# Mutational analysis of a minibinder against Transporter

The target was a protein designated Transporter.

Target sequence: MAKDSVYRITEIVGTSKKSWEDAASNAVKAASQTLRDLRVAEVIKLDMVVEGGKVAAYRAKVALSFKYDPKK

Starting minibinder: SPSRFDKFMRILRSPNFKAIEARAINDGIAEIDSREKAAPAAPAAAVVVTVVVPIDDDDDDDDDYYLEARNLVRRIGPGTLHVSIEIRLRERPS

A model of the two together, with the target as the first chain:
């Protein structure tokens, strides 16, 4: 049992021109390419930038917790 | 069983959430535009709208949760607005 595990927390902001769902997915996808087991994630903040009455970007801030293993 | 991330993703794509967020964003934009008409030299105005979106999926999940969202609209440049939503997944009160 790993009840005394150490976790590393990182925050990744994903972006999308389509939706907040896509922005959050992009954040998780990007983090998965360099970090292990990113299936546990929490969306903590969404934002969008509006320019000239149109959405220029959807952004999603996702908090990711990883089991910290300095040797593996 | 669905992860917390999967629950957030279902909420974000639900028609109820999209309708509520669109209304809150449009109201915030209208309020910012009104304030700039009255006081164009002011820094970004912030408008806060709090909405509760019930989580209702077809699973047999007995967890009565709701999404508490707090929308903040502010102008961050000429013709540019920042809309942010702070999200919390909370257990439904009795």
């Amino acid at each position: 049992m790993a009840k005394d595990s150490v976790y590393r927390i990182t925050e990744i902001v994903g972006t999308s021109k389509k939706s907040w769902e896509d922005a959050a997915s992009n954040a998780v996808k990007a983090a998965s390419q360099t970090l292990r087991d990113l299936r546990v994630a929490e969306v903590i903040k969404l934002d969008m930038v509006v320019e000239g009455g149109k959405v220029a970007a959807y952004r999603a801030k996702v908090a990711l917790s990883f089991k910290y293993d300095p040797k593996k | 069983s669905p992860s917390r991330f999967d629950k957030f993703m279902r909420i974000l794509r639900s028609p109820n959430f999209k309708a509520i967020e669109a209304r809150a964003i449009n109201d915030g934009i209208a309020e910012i535009d009104s304030r700039e008409k009255a006081a164009p030299a002011a820094p970004a105005a912030a408008v806060v709208v709090t909405v509760v979106v019930p989580i209702d999926d077809d699973d047999d999940d007995d967890d009565d949760y709701y999404l508490e969202a707090r929308n903040l609209v502010r102008r961050i440049g000429p013709g540019t607005l920042h809309v942010s939503i702070e999200i919390r997944l909370r257990e439904r009160p009795s």

All structures and changes in binding described here were computed, and none was measured.

## The binder's third strand and neighbouring helices

The first step, L81F, raised predicted affinity. The starting design could not be placed reliably on the target, whereas in the mutant Phe81, in the binder's third strand, formed a backbone hydrogen bond with the target's Val50. Because this bond does not involve the side chain, it leaves the benefit of the ring unexplained, although phenylalanine may have helped to hold the strand in a suitable shape. The mutant became the template, the best design so far and the basis for further mutation.

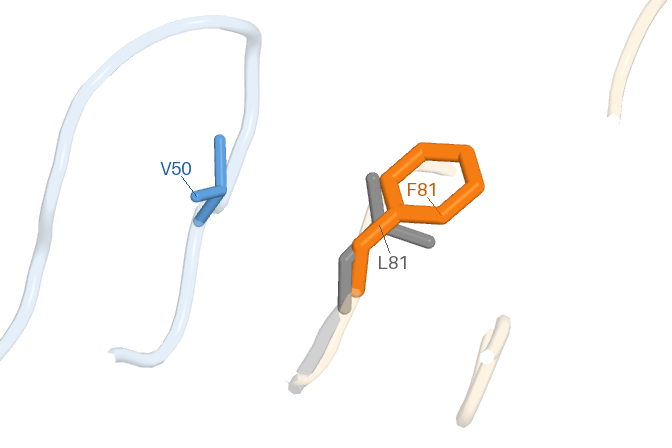
L81F beside the target's Val50, with the old side chain in gray, the new one in orange and target residues in blue. Throughout, dashed lines are the polar contacts of just the one model drawn; a bond that most other predictions lack is treated as absent in the text.

V83Y/I87W was predicted to weaken binding greatly and was discarded. In the template, the binder's Val83 paired through its backbone with the target's Met48 and also lay against that residue, while Ile87, farther along the same strand, rested on the target's Val43, Ile44 and Leu46. The mutant had no dependable bound arrangement. Large aromatic rings may have crowded the strand pairing, but the fault could not be assigned to either mutation.

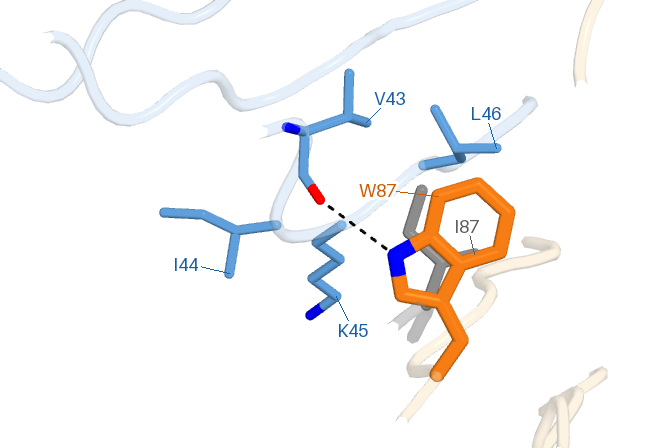
I87W with the target's Val43, Ile44, Lys45 and Leu46.

With E21N, in the binder's second helix, predicted affinity was lower. The binder's Glu21 had reached the target's Trp20, Met48 and Tyr58, donating or accepting a hydrogen bond at the tyrosine, whereas asparagine only grazed Trp20. The binder's Phe17 also lost touch with the target's Leu46, and new contacts from binder residues Met9, Leu12 and Ser84 did not compensate. A short polar side chain probably covered this largely hydrophobic patch less well, and the template was retained.

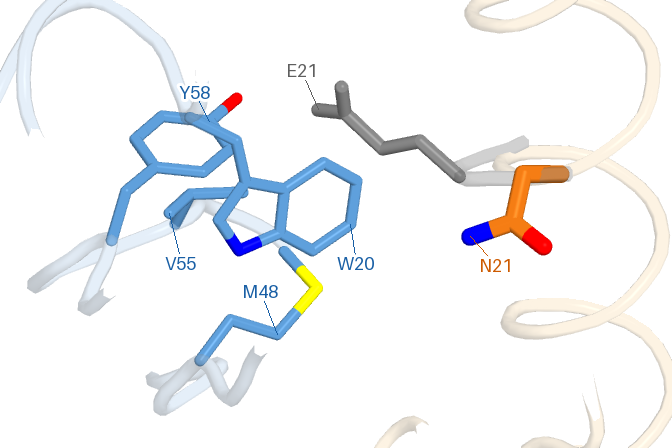
E21N with the target's Trp20, Met48, Val55 and Tyr58.

Predicted affinity was higher for F8Q/G79D, which became the new template. In the binder's first helix, Gln8 preserved the contacts that phenylalanine had made with the target's Glu42 and Val43 and added a hydrogen bond to the Val43 backbone. Asp79, in the loop before the third strand, kept glycine's backbone bond to the target's Gly52. The binder's Arg4 and Met9 also came to rest against the target's Glu42 and Ala24, respectively. An amide is well suited to satisfying exposed backbone, which offers a plausible explanation, though neither mutation was tested alone.

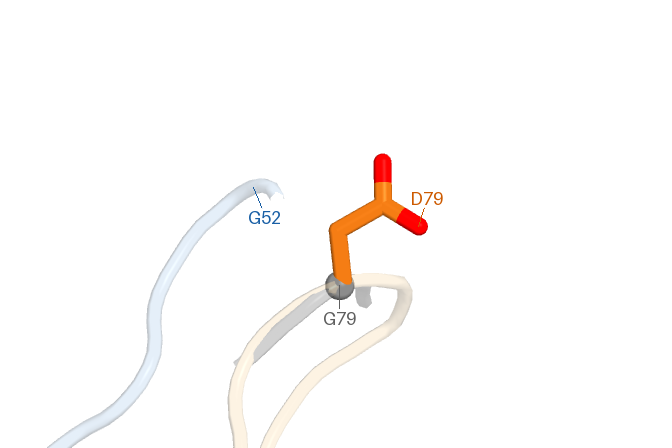
G79D beside the target's Gly52.

## The target's strand from Ile44 to Val50

H82L/V83L lowered predicted affinity and was not kept. The binder's His82 had lain against the target's Asp47 and formed a hydrogen bond with it, but leucine merely brushed Asp47, Met48, Val49 and Arg59. Leu83 maintained the backbone bond and packing at the target's Met48 and extended to Val50. Elsewhere, the binder's Ile25 gained contact with the target's Val55, while Ile85 lost its packing against the target's Leu46. Removing a polar partner from the aspartate was a likely cost, although the mutation at position 83 may have contributed.

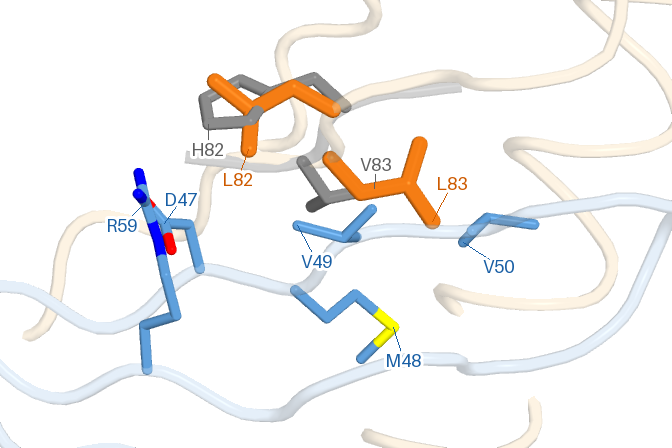
H82L/V83L with the target's Asp47, Met48, Val49, Val50 and Arg59.

The single mutation E86L brought a large fall in predicted affinity and was also rejected. The binder's Glu86 had made only glancing contact with the target's Ile44 and Lys45, yet without it no reliable complex was obtained. Such light contact did not account for the size of the effect. The acid may have complemented the nearby lysine, or it may have favoured the proper orientation of the binder's strand.

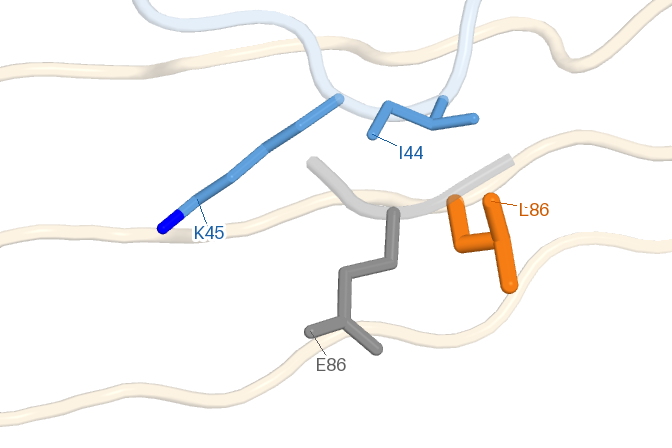
E86L, laid onto the earlier design's pose, with the target's Ile44 and Lys45.

## The surface around the target's Trp20

M9N/F17E was predicted to weaken binding severely, and the template stood. Met9, in the binder's first helix, had covered Glu21 and Ala24 of the target's helix, and Phe17, in the binder's second helix, had leaned on the target's Trp20. With polar residues at both positions, the binder could no longer be positioned with confidence. The loss of hydrophobic cover over the target's helix was a reasonable explanation, but the share of each mutation was unknown.

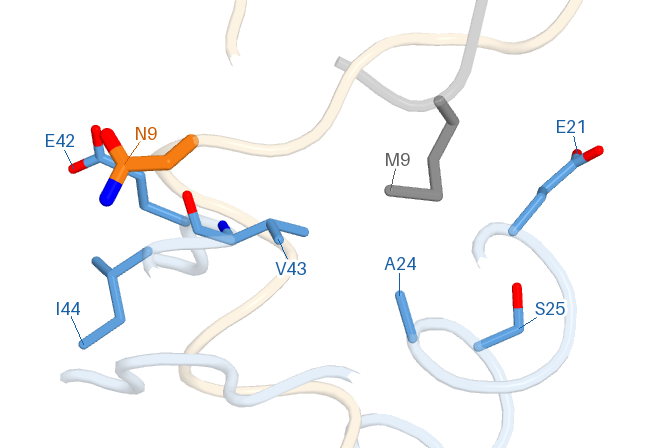
M9N, laid onto the earlier design's pose, with the target's Glu21, Ala24, Ser25, Glu42, Val43 and Ile44.

L12M/E21M gave a higher predicted affinity and was adopted as the template. The binder's Met12 touched the same target residues as leucine had, namely Trp20, Glu21 and Leu46. The binder's Glu21, which by this stage contacted only Trp20, gave way to a methionine that did likewise. The visible changes lay nearby: the binder's Met9 reached the target's Ser25 and its Ile25 reached Trp20, while Arg4 lost its packing against the target's Glu42. Flexible, nonpolar methionines may have let the helices settle more closely around the indole ring. A preference for length and nonpolar surface at binder position 21 would also fit the earlier asparagine result, although the mutations were not separated.

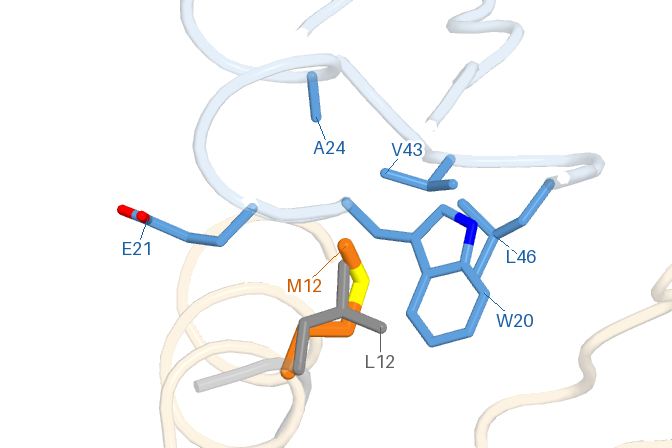
L12M with the target's Trp20, Glu21, Ala24, Val43 and Leu46.

For F17S/F81M, predicted affinity was much lower, and the pair was dropped. Serine at binder position 17 made no lasting contact where phenylalanine had met the target's Trp20, whereas Met81 kept the backbone bond to the target's Val50. The binder's Met12 also withdrew from Trp20, and Met9 from the target's Ala24 and Ser25. A new salt bridge between the binder's Lys18 and the target's Glu21, with renewed packing of Arg4 against the target's Glu42, did not make up the deficit. Together with M9N/F17E, this suggested that Phe17 supported the hydrophobic cluster, though a cost from losing the ring at position 81 could not be excluded.

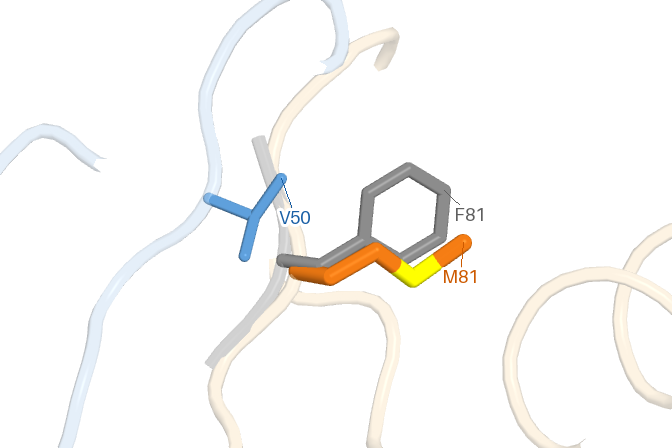
F81M beside the target's Val50.

## The strand edge and peripheral positions

F81W/V83M left predicted affinity essentially unchanged, so the template was not replaced. The binder's Trp81 and Met83 preserved the backbone bonds to the target's Val50 and Met48, and Met83 still lay against Met48. Binder residues Phe5, Met12 and Phe17 gained contacts, while Ile25 and Asp79 lost some. The strand evidently tolerated another aromatic residue at position 81 alongside a longer, flexible one at 83.

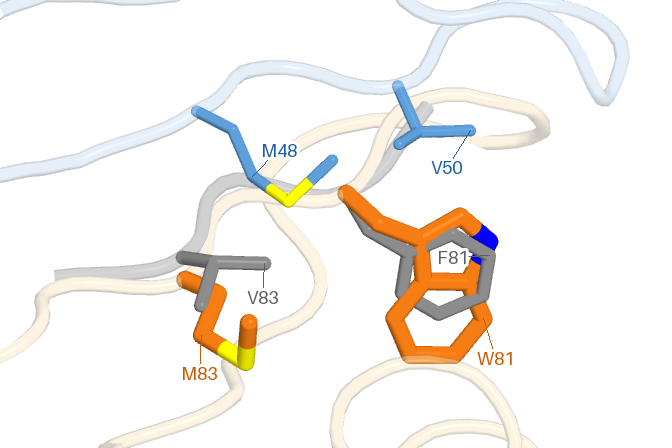
F81W/V83M with the target's Met48 and Val50.

Nor did R4Y/D79Y appreciably alter predicted affinity, and it was set aside. In the binder's first helix, tyrosine exchanged the salt bridge between Arg4 and the target's Glu42 for simple packing. At binder position 79, it removed a negative charge close to the target's Glu51 and kept the backbone bond to Gly52, though not the packing there. A lost attraction and a relieved repulsion may have cancelled, or both may have mattered little.

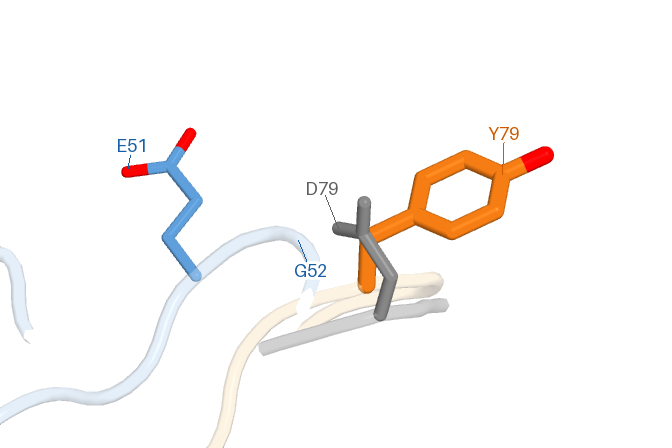
D79Y with the target's Glu51 and Gly52.

N16R, in the binder's second helix, was predicted neither to strengthen nor to weaken binding, and was not carried forward. Neither side chain made persistent contact with the target, so the added charge apparently had no partner.

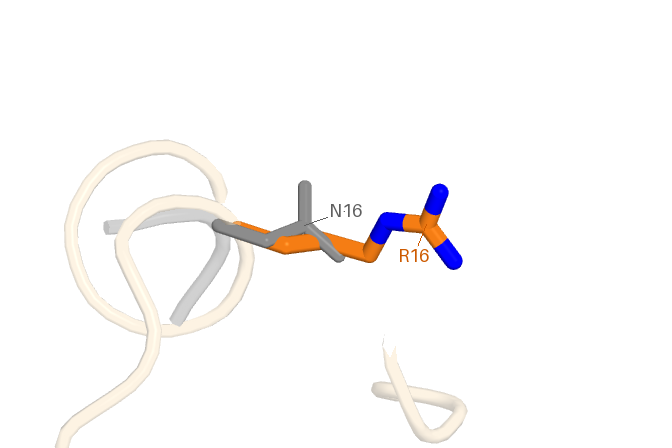
N16R, with no target residue close enough to be drawn.

## The region around the target's Leu46 and Val43

Predicted affinity dropped sharply with I85K, which was rejected. Like isoleucine, the binder's Lys85 lay against the target's Trp20 and Leu46 and formed a backbone bond with Leu46. However, the binder's Met9 and Ile25 lost contact with the target's Ser25 and Trp20, respectively. The likely penalty was the placement of a charge among hydrophobic side chains, where it would shed water without finding a counter-charge. Keeping the same neighbours did not mean keeping a favourable interaction.

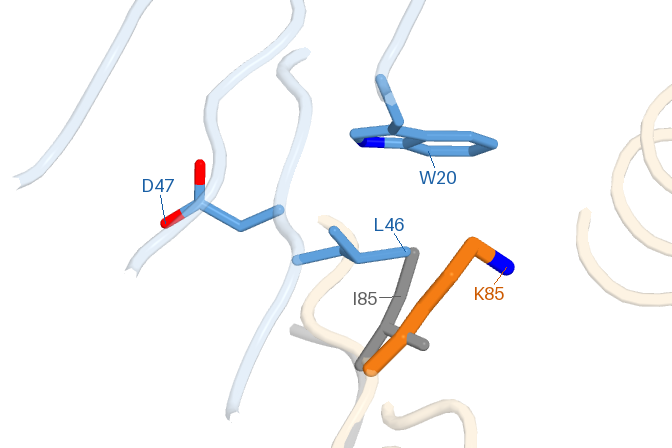
I85K with the target's Trp20, Leu46 and Asp47.

T80H/I85G was predicted to weaken binding, and the template was again kept. The binder's Thr80 had only skimmed the target's Val49, Val50 and Glu51, whereas His80 lay against Glu51 and hydrogen-bonded to it. Gly85 retained the backbone bond to the target's Leu46 but had no side chain to offer it or Trp20. The binder's Ile87 gained a backbone bond to the target's Ile44, along with packing there and at Lys45. These gains probably failed to repay the empty space at position 85, although the decline was smaller than with lysine.

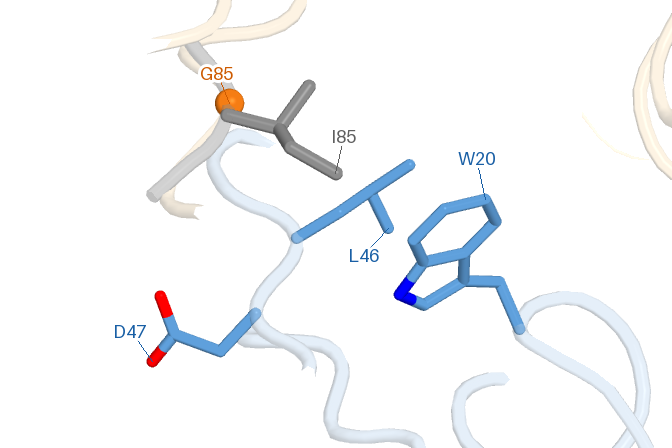
I85G with the target's Trp20, Leu46 and Asp47.

With F5Y/I87F, predicted affinity stayed about level, and neither mutation was retained. Tyr5, in the binder's first helix, occupied the same patch as phenylalanine, formed by the target's Val28, Ala41 and Val43. The binder's Phe87 kept isoleucine's contacts with the target's Val43 and Leu46 and added Lys45. Since a ring was accommodated here, the earlier result for V83Y/I87W could not be put down to a general intolerance of aromatic residues at position 87.

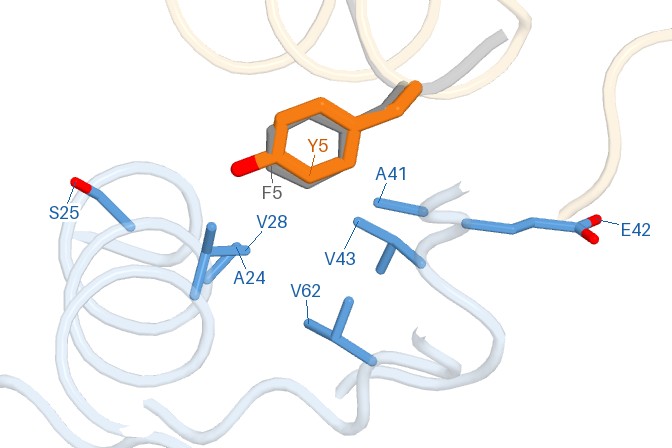
F5Y with the target's Ala24, Ser25, Val28, Ala41, Glu42, Val43 and Val62.

A45P made no real difference to predicted affinity and was not adopted. The position lay in a binder loop that had no steady contact with the target before or after mutation, so any stiffening by proline presumably left the interface undisturbed.

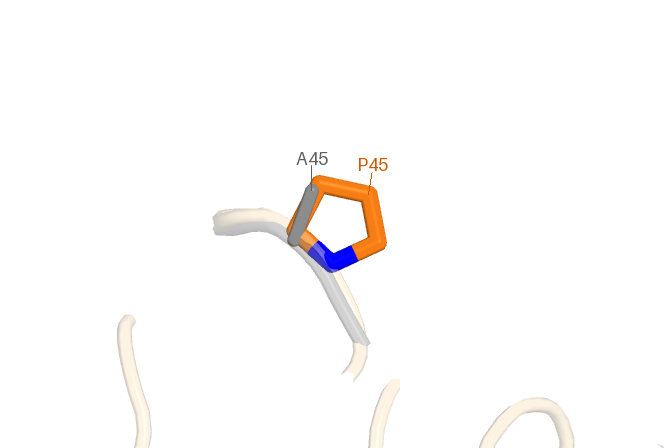
A45P, with no target residue near enough to be drawn.

Q8M/M12V, in the binder's first helix, resulted in lower predicted affinity and was discarded. Met8 still touched the target's Val43 but could not reproduce glutamine's hydrogen bond to its backbone. The shorter Val12 remained against the target's Trp20 and Glu21 without reaching Leu46. The binder's Met9 and Ile25 also parted from the target's Ser25 and Trp20. The lost bond, the shorter reach and valine's poor fit to helices could each have contributed.

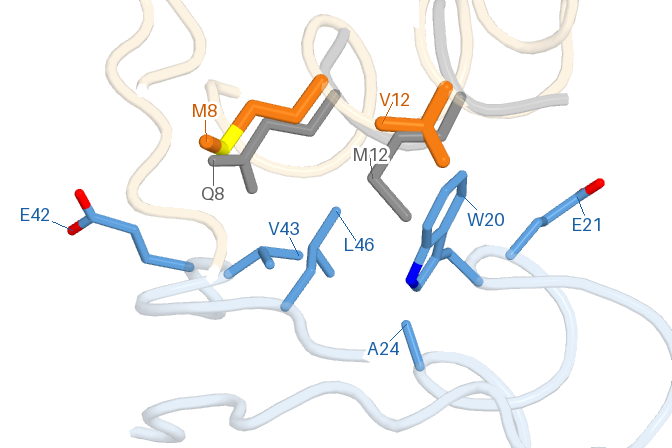
Q8M/M12V with the target's Trp20, Glu21, Ala24, Glu42, Val43 and Leu46.

S84Q/I85V had about the same predicted affinity as the template, which remained in place. The binder's Gln84 gave up serine's hydrogen bond to the target's Lys45 and only lightly touched Lys45, Leu46 and Asp47. Val85 preserved the packing against the target's Trp20 and Leu46 and the backbone bond to Leu46, although the binder's Ile25 and Ile87 lost contact with Trp20 and Leu46, respectively. A smaller branched hydrophobic residue thus seemed sufficient at position 85, and the serine's bond seemed dispensable.

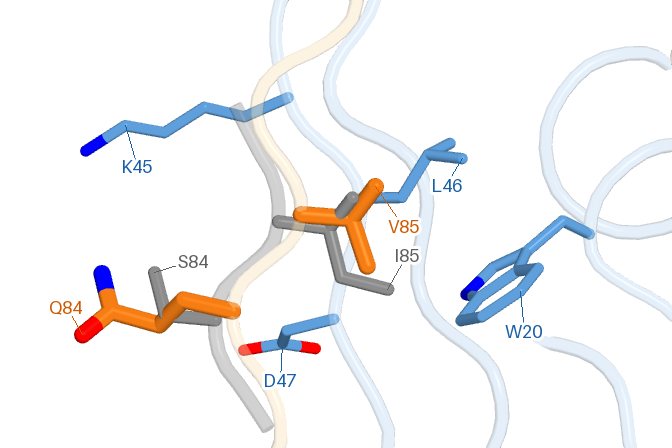
S84Q/I85V with the target's Trp20, Lys45, Leu46 and Asp47.

## The interface as a whole

The best design combined L81F, F8Q/G79D and L12M/E21M. Its predicted affinity was far higher than that of the starting design, and its interface was modelled with confidence.

Final minibinder: SPSRFDKQMRIMRSPNFKAIMARAINDGIAEIDSREKAAPAAPAAAVVVTVVVPIDDDDDDDDDYYLEARNLVRRIGPDTFHVSIEIRLRERPS

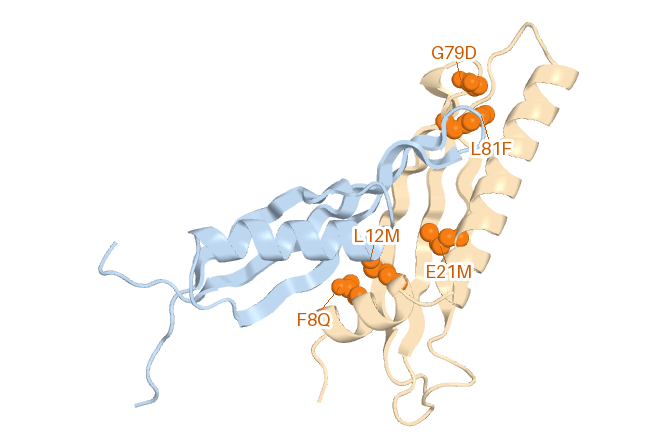
The whole final complex, with the target in pale blue, the binder in pale orange and the side chains that differ from the start as orange spheres.

The predictions favoured a binder that paired a strand with the target's Leu46, Met48 and Val50 through binder positions 85, 83 and 81, with position 79 continuing the backbone bonding to Gly52. Along this strand, they favoured an aromatic residue at 81, a branched hydrophobic residue at 85 and glutamate rather than leucine at 86. Valine or methionine suited position 83, and isoleucine or phenylalanine suited 87. Histidine at 82, opposite the target's Asp47, appeared worth keeping.

From the helices, the predictions favoured hydrophobic cover for the target's Trp20 and its surroundings, supplied by the binder's Met9, Met12, Phe17, Met21 and Ile25. An aromatic residue at binder position 5 sat over the target's Val28, Ala41 and Val43, and glutamine at 8 supplied a hydrogen bond to the Val43 backbone. Most of these preferences were inferred from paired mutations, whereas the penalties for Asn21, Lys85 and Leu86 in the binder were each seen alone. Mutations at binder positions 16 and 45, away from the target, offered nothing. The predictions chiefly disfavoured a charge or a void at binder position 85, short or polar replacements in the hydrophobic cluster around the target's Trp20, and bulky rings at binder positions 83 and 87 together.